# Tuning a minibinder against dTDP-4-dehydrorhamnose 3,5-epimerase

Target, a bacterial dTDP-4-dehydrorhamnose 3,5-epimerase: MRFHQDDRGVRYCDIFPEIGKGDINVTIVYPGTIAAWHRHQKQDDYQIVVKGALKIGVCDKPKSEGGTVRWYFSSERSAKDGPIHIPAGMWHGSYNFTNEPAVLIYHITNKWDGTDEERMSIEDMGFDWRREMK

Starting minibinder, 79 residues: SEYVKLIFRFNLNGDASKEQQQRIVEILAPLMEDLADNAPEPKKAVVVTVTLNPKDSPEETEKKMMKALDEALKKLKKQ

Predicted starting complex, target first:
């Protein structure tokens, strides 16, 4: 995956590895919002932040069940490292810890049909989004 | 339980080429950045779905995306 900057701004080339499948979605995550936790059984997500910054969490199961979380910090400055891959079945979400809106673009590998989403509350999943990430 | 956000879904009609994927992102990113800077934060989730044809010209693609933006703004005003 490549990013290209020229006199028109930043260009995104070869961003998503599974060309020709699914849908491209865009969301704006507003300051202070924690949008978590959800998972999809039949789709992978490839997520990239093109404006602002987000903390993105990916985990297999609740902390009380022995789950572990991987934290990512994603921003327009880190976009050159490629999208964050979230495999089907993994719980995930995002947190805008900044004071400005963030723009998240994500490719899902199946067409969205409105039914393939499970949700779990932040409390039940058991991980602290506001704790310093290391 | 629902977090507040604004979602655009761009359904690809057929297989997307590398060039089409790049074109969609190049057109979409600055429009979404402008929307993020200028539109009010939604009180409830707003979802707008747009179907894009791989054979659409850059101008037709932009028109469809601008129509989706207008639809999102109308939904925001109803909140």
């Amino acid at each position: 995956m490549r990013f290209h900057q020229d006199d028109r701004g930043v260009r995104y080339c070869d961003i998503f590895p599974e060309i020709g499948k699914g849908d491209i979605n865009v969301t704006i995550v507003y300051p202070g919002t924690i949008a978590a936790w959800h998972r999809h059984q039949k789709q992978d997500d490839y997520q990239i932040v093109v404006k602002g910054a987000l903390k993105i969490g990916v985990c297999d199961k609740p902390k009380s069940e022995g789950g572990t979380v991987r934290w990512y910090f994603s921003s327009e400055r880190s976009a050159k490292d490629g999208p964050i891959h979230i495999p089907a079945g993994m719980w995930h979400g995002s947190y805008n810890f900044t004071n400005e809106p963030a723009v998240l673009i994500y490719h899902i590998t199946n067409k969205w049909d409105g039914t393939d989403e499970e949700r779990m509350s932040i409390e039940d999943m058991g991980f602290d989004w506001r704790r310093e990430m290391k | 339980s629902e977090y507040v956000k604004l979602i655009f879904r761009f359904n690809l009609n057929g297989d997307a080429s590398k060039e089409q994927q790049q074109r969609i992102v190049e057109i979409l990113a600055p429009l979404m950045e402008d929307l993020a800077d200028n539109a009010p934060e939604p009180k409830k989730a707003v979802v707008v779905t747009v179907t894009l044809n791989p054979k659409d010209s850059p101008e037709e693609t932009e028109k469809k995306m601008m129509k989706a933006l207008d639809e999102a703004l109308k939904k925001l005003k109803k909140q």

The site centres on the target's strand from Asp23 to Val29. The binder lays its first strand alongside, with the backbones of Leu6, Phe8 and Phe10 hydrogen-bonding to target Ile28, Val26 and Ile24, respectively. The binder's first helix covers nearby nonpolar side chains and reaches target Tyr12 and Lys51.

All structures and mutation effects here come from computer prediction, not from measurement. Mutations are always in the binder, and each is judged against the current lead, initially the starting design.

## Trial 1

Is Glu33→Pro/Glu41→Phe a gain, a loss or neutral for binding?

Result: A large predicted loss. Glu33 rests against target Lys51 and Glu41 against target Tyr30, but the mutant cannot be placed reliably on the target. Proline lacks the backbone NH that a helix needs, making it a plausible cause, though the two mutations are not separated.

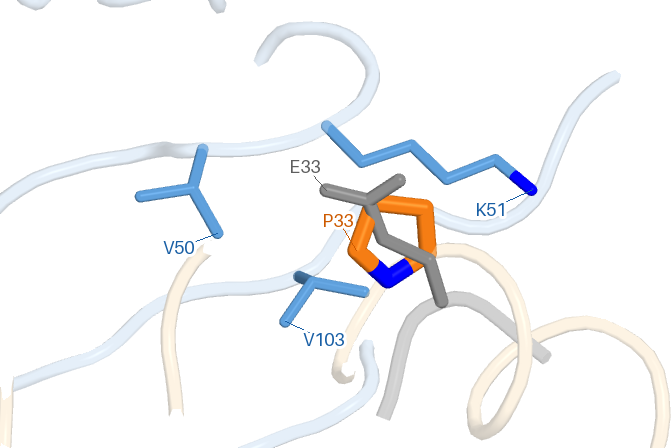
Glu33→Pro near target Val50, Lys51 and Val103, with the old side chain gray, the new one orange and target residues blue. Each close-up shows one of several predicted models, with close polar atoms joined by dashes; a bond that most other predictions lack is treated as absent in the text.

## Trial 2

What is the binding outcome of Val25→Ile/Pro42→Ala?

Result: A large predicted reduction. Val25 sits against target Tyr12 and Ile15, and Pro42 against target Tyr30. No dependable binding arrangement emerges for the mutant. Isoleucine may crowd the helix face, or alanine may relax a loop that proline holds in shape.

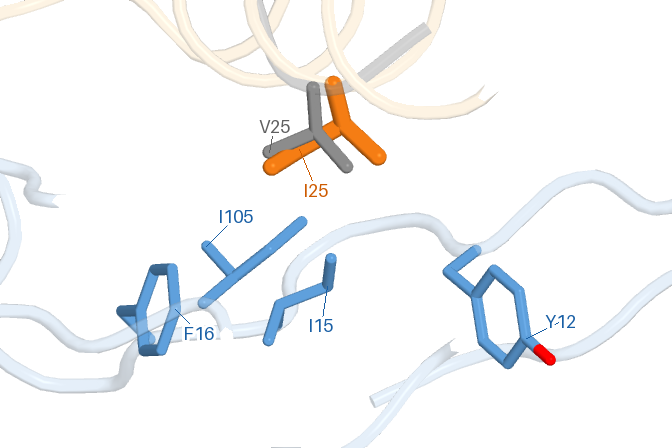
Val25→Ile near target Tyr12, Ile15 and Phe16.

## Trial 3

In the model, does Tyr3→Gly/Val4→Arg tighten or loosen the complex?

Result: It tightens the modelled complex greatly and becomes the current lead. Position 3 gives up packing on target Ala35 and a hydrogen bond to target His38. Where Val4 only grazes target Tyr30, Arg4 pairs with its backbone and also hydrogen-bonds to the backbone of target Pro31. Binder Lys5 takes over the Ala35 contact. The longer strand pairing may explain the gain, though neither mutation can be credited alone.

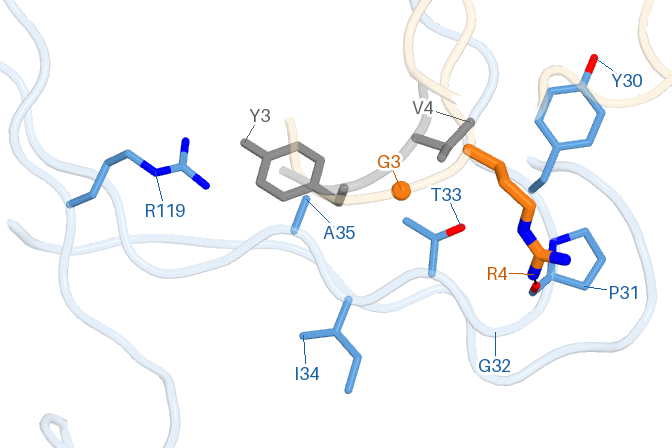
Tyr3→Gly/Val4→Arg near target Tyr30, Pro31, Thr33 and Ala35.

## Trial 4

Is complex formation favoured or disfavoured by Phe10→Gln?

Result: Strongly disfavoured, the model predicts. Gln10 keeps the backbone pairing with target Ile24, packs against it and adds a backbone hydrogen bond to target Asn25, while binder Gln21 loses touch with Ile24. A polar amide probably substitutes poorly for a ring beside nonpolar target Ile24 and Val26.

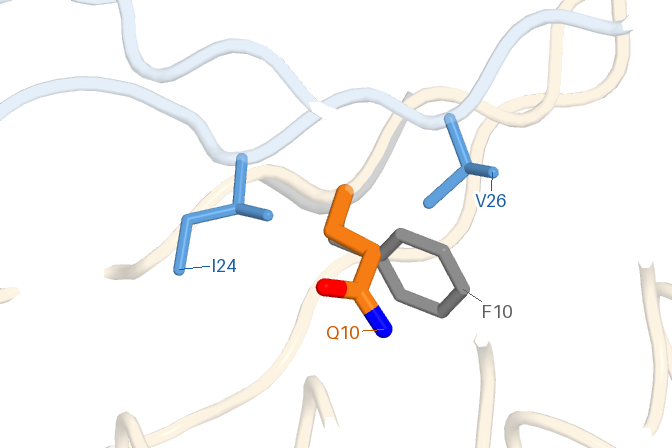
Phe10→Gln near target Ile24 and Val26.

## Trial 5

Suppose Lys5→Glu were present. Would this become a poorer binder?

Result: No, a better one by prediction, and it becomes the current lead. Lys5 lies against target Thr27 and Ala35, and Glu5 keeps the Ala35 contact. Binder Val25 gains target Phe16, while some packing on target Thr27 and Ile24 goes. No salt bridge appears, so the contacts do not explain why reversing the charge helps.

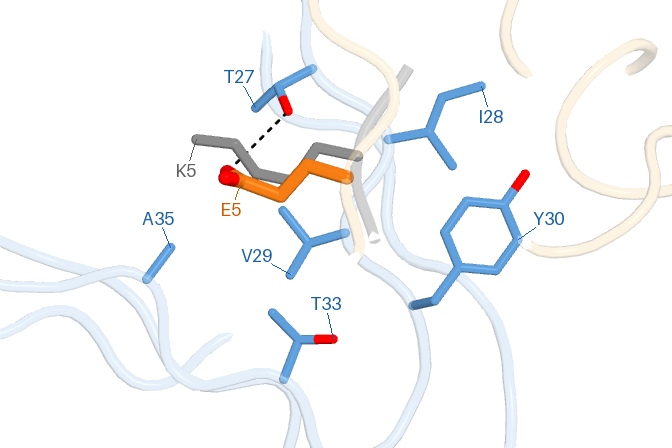
Lys5→Glu near target Thr27, Val29 and Ala35.

## Trial 6

Should we worry that Met32→Leu might harm binding?

Result: Yes, binding is predicted to worsen. Both side chains touch target Val26, so the contacts offer no clear cause. Leucine's shorter, branched shape may fill this space less well than methionine does.

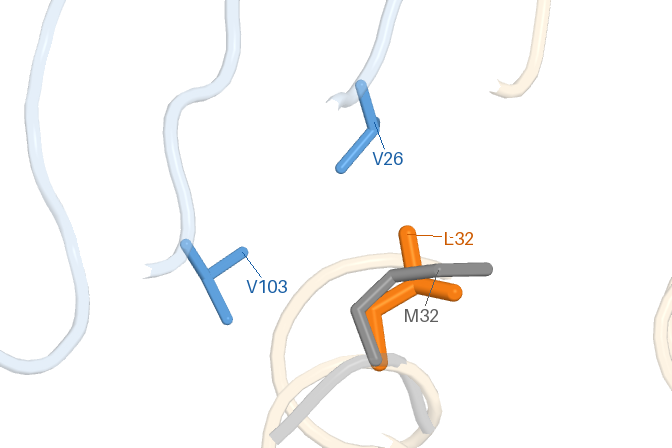
Met32→Leu near target Val26 and Val103.

## Trial 7

Would you label Met32→Phe a gain, a loss or neutral?

Result: Neutral in the prediction, so Met32 stays. The ring keeps the contact with target Val26 and extends to target Ile28. Since leucine fares worse, reach and shape seem to matter here as well as hydrophobicity.

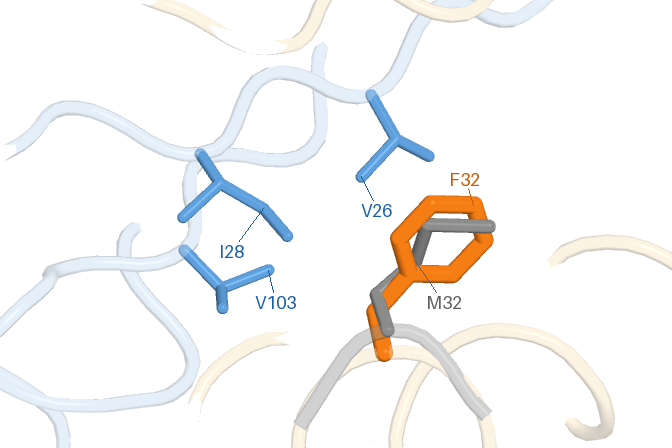
Met32→Phe near target Val26, Ile28 and Val103.

## Trial 8

What does Ala36→Val do to binding?

Result: A predicted reduction. Like alanine, valine meets target Ile28 and Lys51, and it also reaches target Pro101, but binder Val25 loses target Tyr12. The added bulk may shift the helix, and valine's β-branching also suits helices less well.

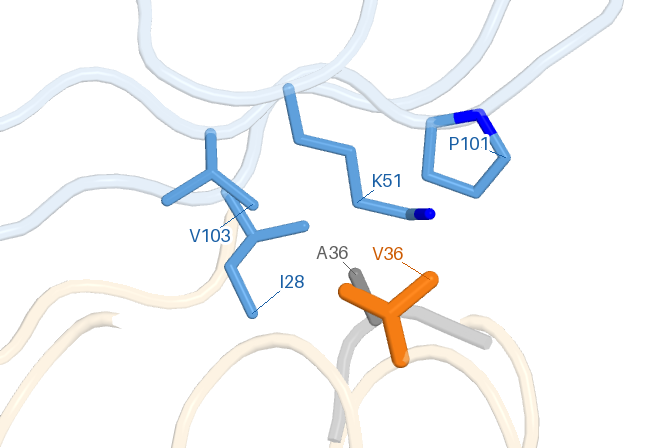
Ala36→Val near target Ile28, Lys51 and Pro101.

## Trial 9

Does Asn11→Asp tighten or loosen the modelled complex?

Result: Neither; predicted binding is about the same, and Asn11 stays. Asparagine only brushes target Asp23 and Trp112. Aspartate forms a salt bridge with target Lys111 but sits near the equally negative Asp23, so attraction and repulsion may cancel.

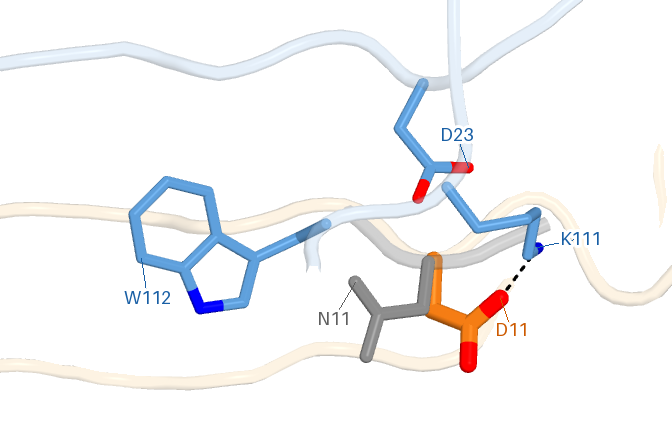
Asn11→Asp near target Asp23, Lys111 and Trp112.

## Trial 10

Does Arg9→His favour or disfavour complex formation?

Result: It is predicted to favour it, and this becomes the current lead. Histidine preserves arginine's packing on target Asn25 and Trp112 and adds a hydrogen bond to Trp112, although binder Phe10 loses some packing on target Ile24. A compact ring that can both pack and hydrogen-bond seems well suited to this spot.

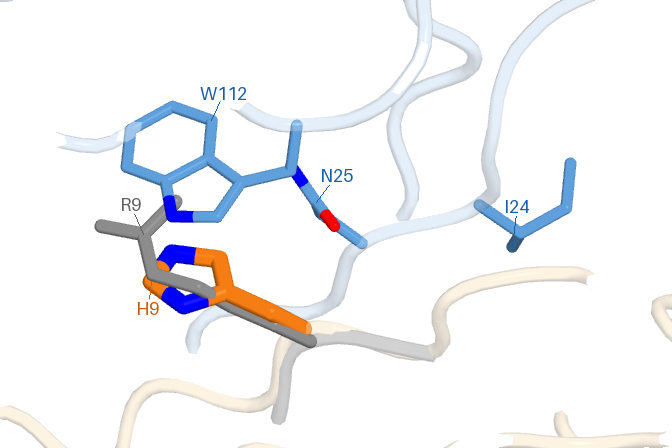
Arg9→His near target Asn25 and Trp112.

## Trial 11

With Phe10→Asn/Leu35→Arg, would this be a poorer binder?

Result: Yes, a much poorer one in the model. Asn10 makes hydrogen bonds with target Ile24 and Asn25 but loses phenylalanine's packing on target Val26. Arg35 abandons leucine's contact with target Ile28, and binder His9 loses its bond to target Trp112. Both mutations put polar groups by a nonpolar surface, so either could be responsible.

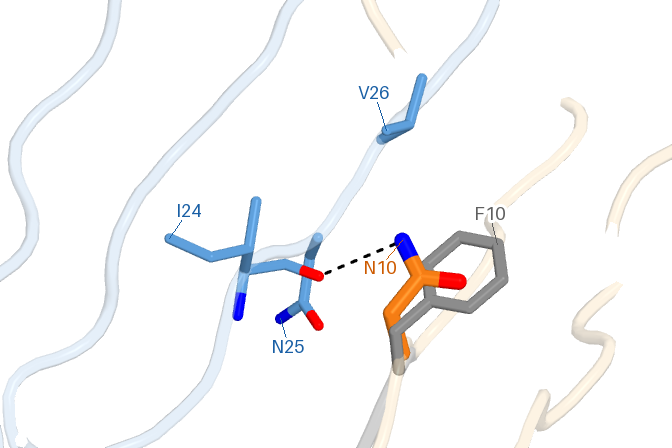
Phe10→Asn near target Ile24, Asn25 and Val26.

## Trial 12

Is there reason to fear that Gln22→His will hurt binding?

Result: No, it seems to leave predicted binding alone, and Gln22 stays. Glutamine hydrogen-bonds to target Asp14 and touches target Ile19. Histidine instead packs against target Cys13 and bonds to its backbone, apparently an even trade.

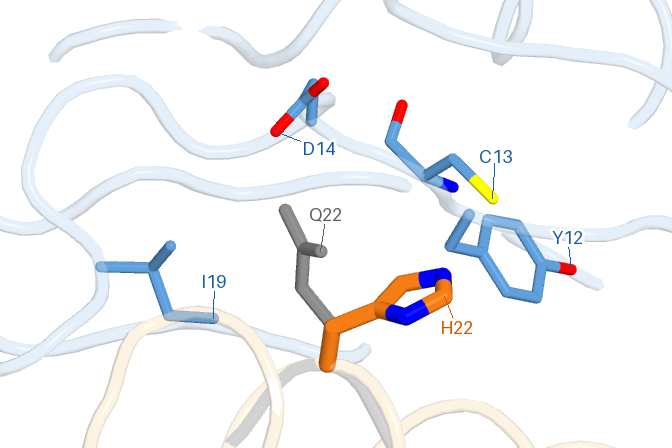
Gln22→His near target Cys13, Asp14 and Ile19.

## Trial 13

Does His9→Trp/Glu33→Leu count as a gain, a loss or neutral?

Result: A large predicted loss. Trp9 still lies against target Asn25 and Trp112 but lacks histidine's hydrogen bond. Leu33 extends glutamate's contact with target Lys51 to target Val50 and Val103. Added nonpolar contact evidently is not enough, though the cost cannot be assigned to one mutation.

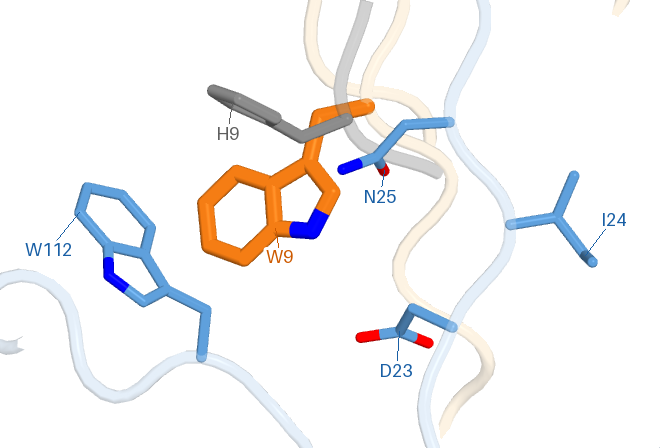
His9→Trp near target Asn25 and Trp112.

## Trial 14

What is the outcome for binding of Glu26→Gln/Glu33→Lys?

Result: No meaningful predicted shift, so neither is kept. Position 26 goes from skimming target Arg11, Tyr12 and Cys13 to packing on Cys13. Lys33 stays against target Lys51, reaches target Val50 and hydrogen-bonds to target Tyr12. Binder Val25 loses Tyr12, which may offset these additions.

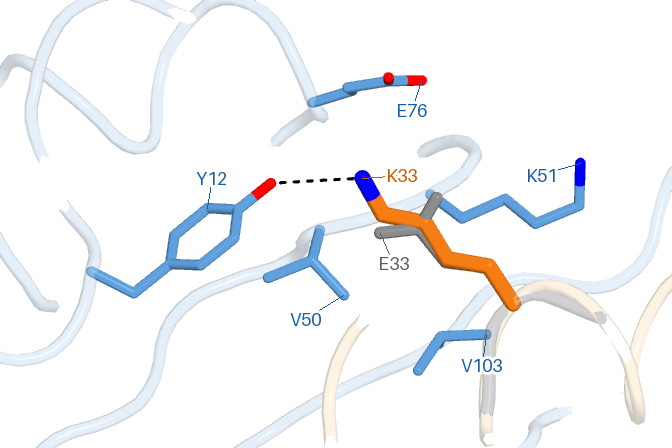
Glu33→Lys near target Tyr12, Val50 and Lys51.

## Trial 15

In the model, does Glu33→Lys alone tighten or loosen the complex?

Result: Neither; the modelled complex is about as tight, and Glu33 stays. Lysine keeps the contact with target Lys51, adds a salt bridge to target Glu76 and bonds to the backbone of target Val50. With both charges nearby, this position seems to accept either sign. The matching outcomes suggest that Glu26→Gln matters little too.

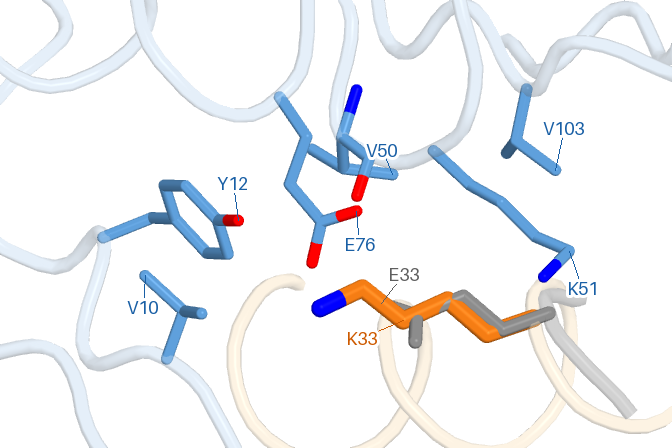
Glu33→Lys near target Val50, Lys51 and Glu76.

## Trial 16

Is complex formation favoured or disfavoured by Phe8→Ile/Phe10→Ala?

Result: Disfavoured, according to the prediction. Backbone pairing with target Val26 and Ile24 survives, but Ala10 touches Ile24 instead of Val26, and binder His9 comes away from target Trp112. The two rings may help seat the strand, though their separate roles are unresolved.

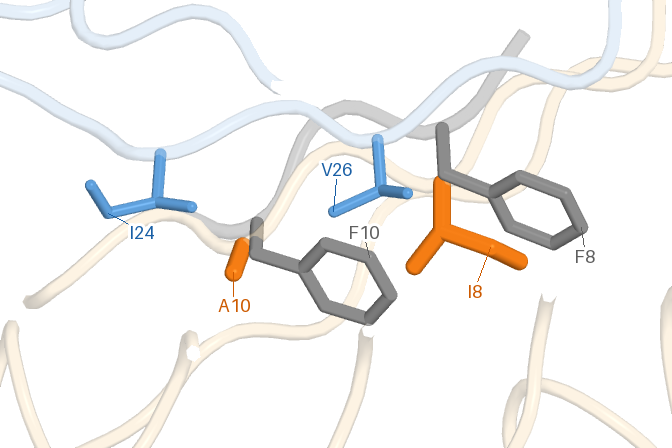
Phe8→Ile/Phe10→Ala near target Ile24 and Val26.

## Trial 17

Suppose we introduce Glu2→His. Would binding suffer?

Result: No, it is predicted to be about as good as before, and Glu2 stays. In the current lead, glutamate has no lasting contact with the target. Histidine packs against and hydrogen-bonds to target Arg119, but a contact from a probably mobile chain end may be worth little.

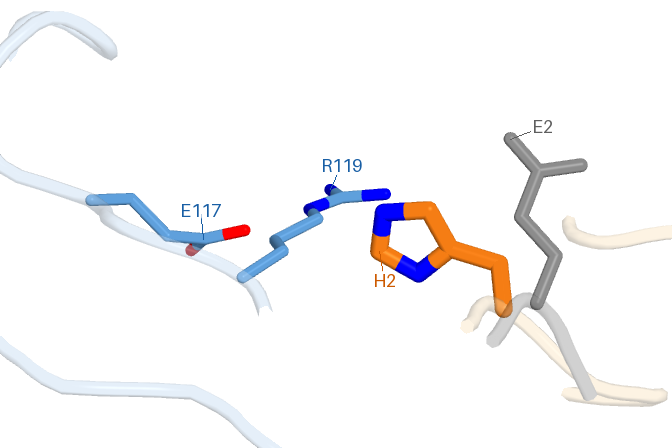
Glu2→His near target Glu117 and Arg119.

## Trial 18

Should we be concerned that Phe8→Tyr might weaken binding?

Result: Yes, binding is expected to worsen. Backbone pairing with target Val26 persists and binder Met32 gains target Ile28, so the contacts do not explain the drop. The added hydroxyl may fit poorly in nonpolar surroundings.

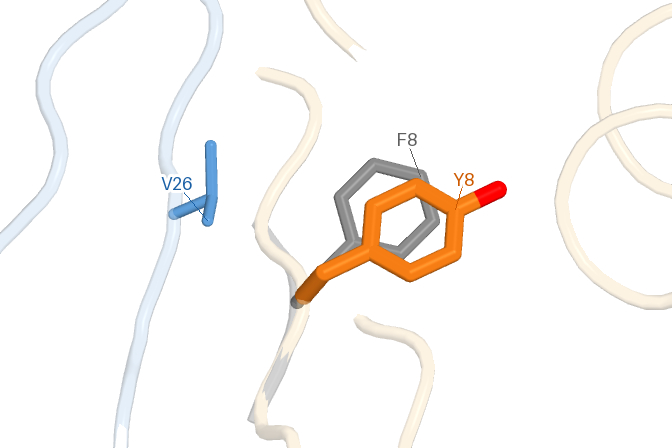
Phe8→Tyr near target Val26.

## The final design

The best design overall carries Tyr3→Gly/Val4→Arg/Lys5→Glu/Arg9→His. It is predicted to bind far better than the start, and its interface is modelled with confidence.

Final sequence: SEGRELIFHFNLNGDASKEQQQRIVEILAPLMEDLADNAPEPKKAVVVTVTLNPKDSPEETEKKMMKALDEALKKLKKQ

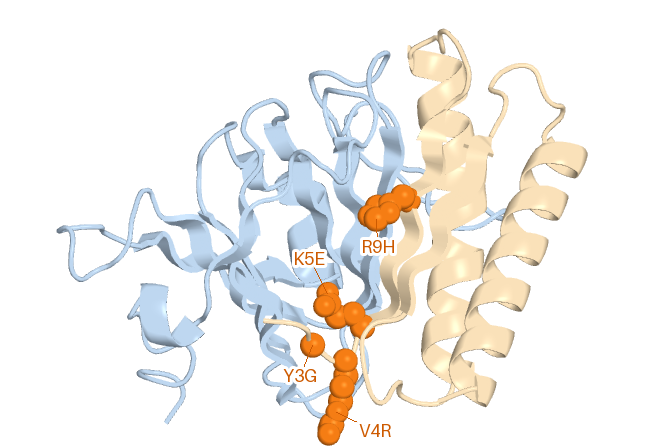
The whole final complex, with the target pale blue, the binder pale orange and side chains that differ from the start as orange spheres.

## What this target wants

The predictions favour a binder strand whose backbone pairs with the target's, from binder positions 4, 6, 8 and 10 to target Tyr30, Ile28, Val26 and Ile24. On the binder, they prefer Gly3 and Arg4 as a pair, glutamate over lysine at 5, phenylalanine at 8 and 10, and histidine at 9, where it hydrogen-bonds to target Trp112.

The binder's helix supplies a fitted nonpolar face: Val25 against target Tyr12 and Phe16, Leu28 and Met32 against target Val26, and Leu35 and Ala36 against target Ile28. The predictions favour methionine or phenylalanine at 32 and a small side chain at 36. At the rim, binder Asp37 forms a salt bridge with target Lys51, and binder Glu41 and Pro42 rest on target Tyr30. Binder positions 2, 11, 22, 26 and 33 tolerate the polar swaps tried, without predicted benefit.

The predictions argue against a polar amide at binder position 10, tyrosine at 8, leucine at 32 and valine at 36. Proline at 33, arginine at 35 and tryptophan at 9 are suspect, though each is seen only alongside another mutation. Overall, they favour preserving the strand pairing and nonpolar fit over adding contacts at the edges.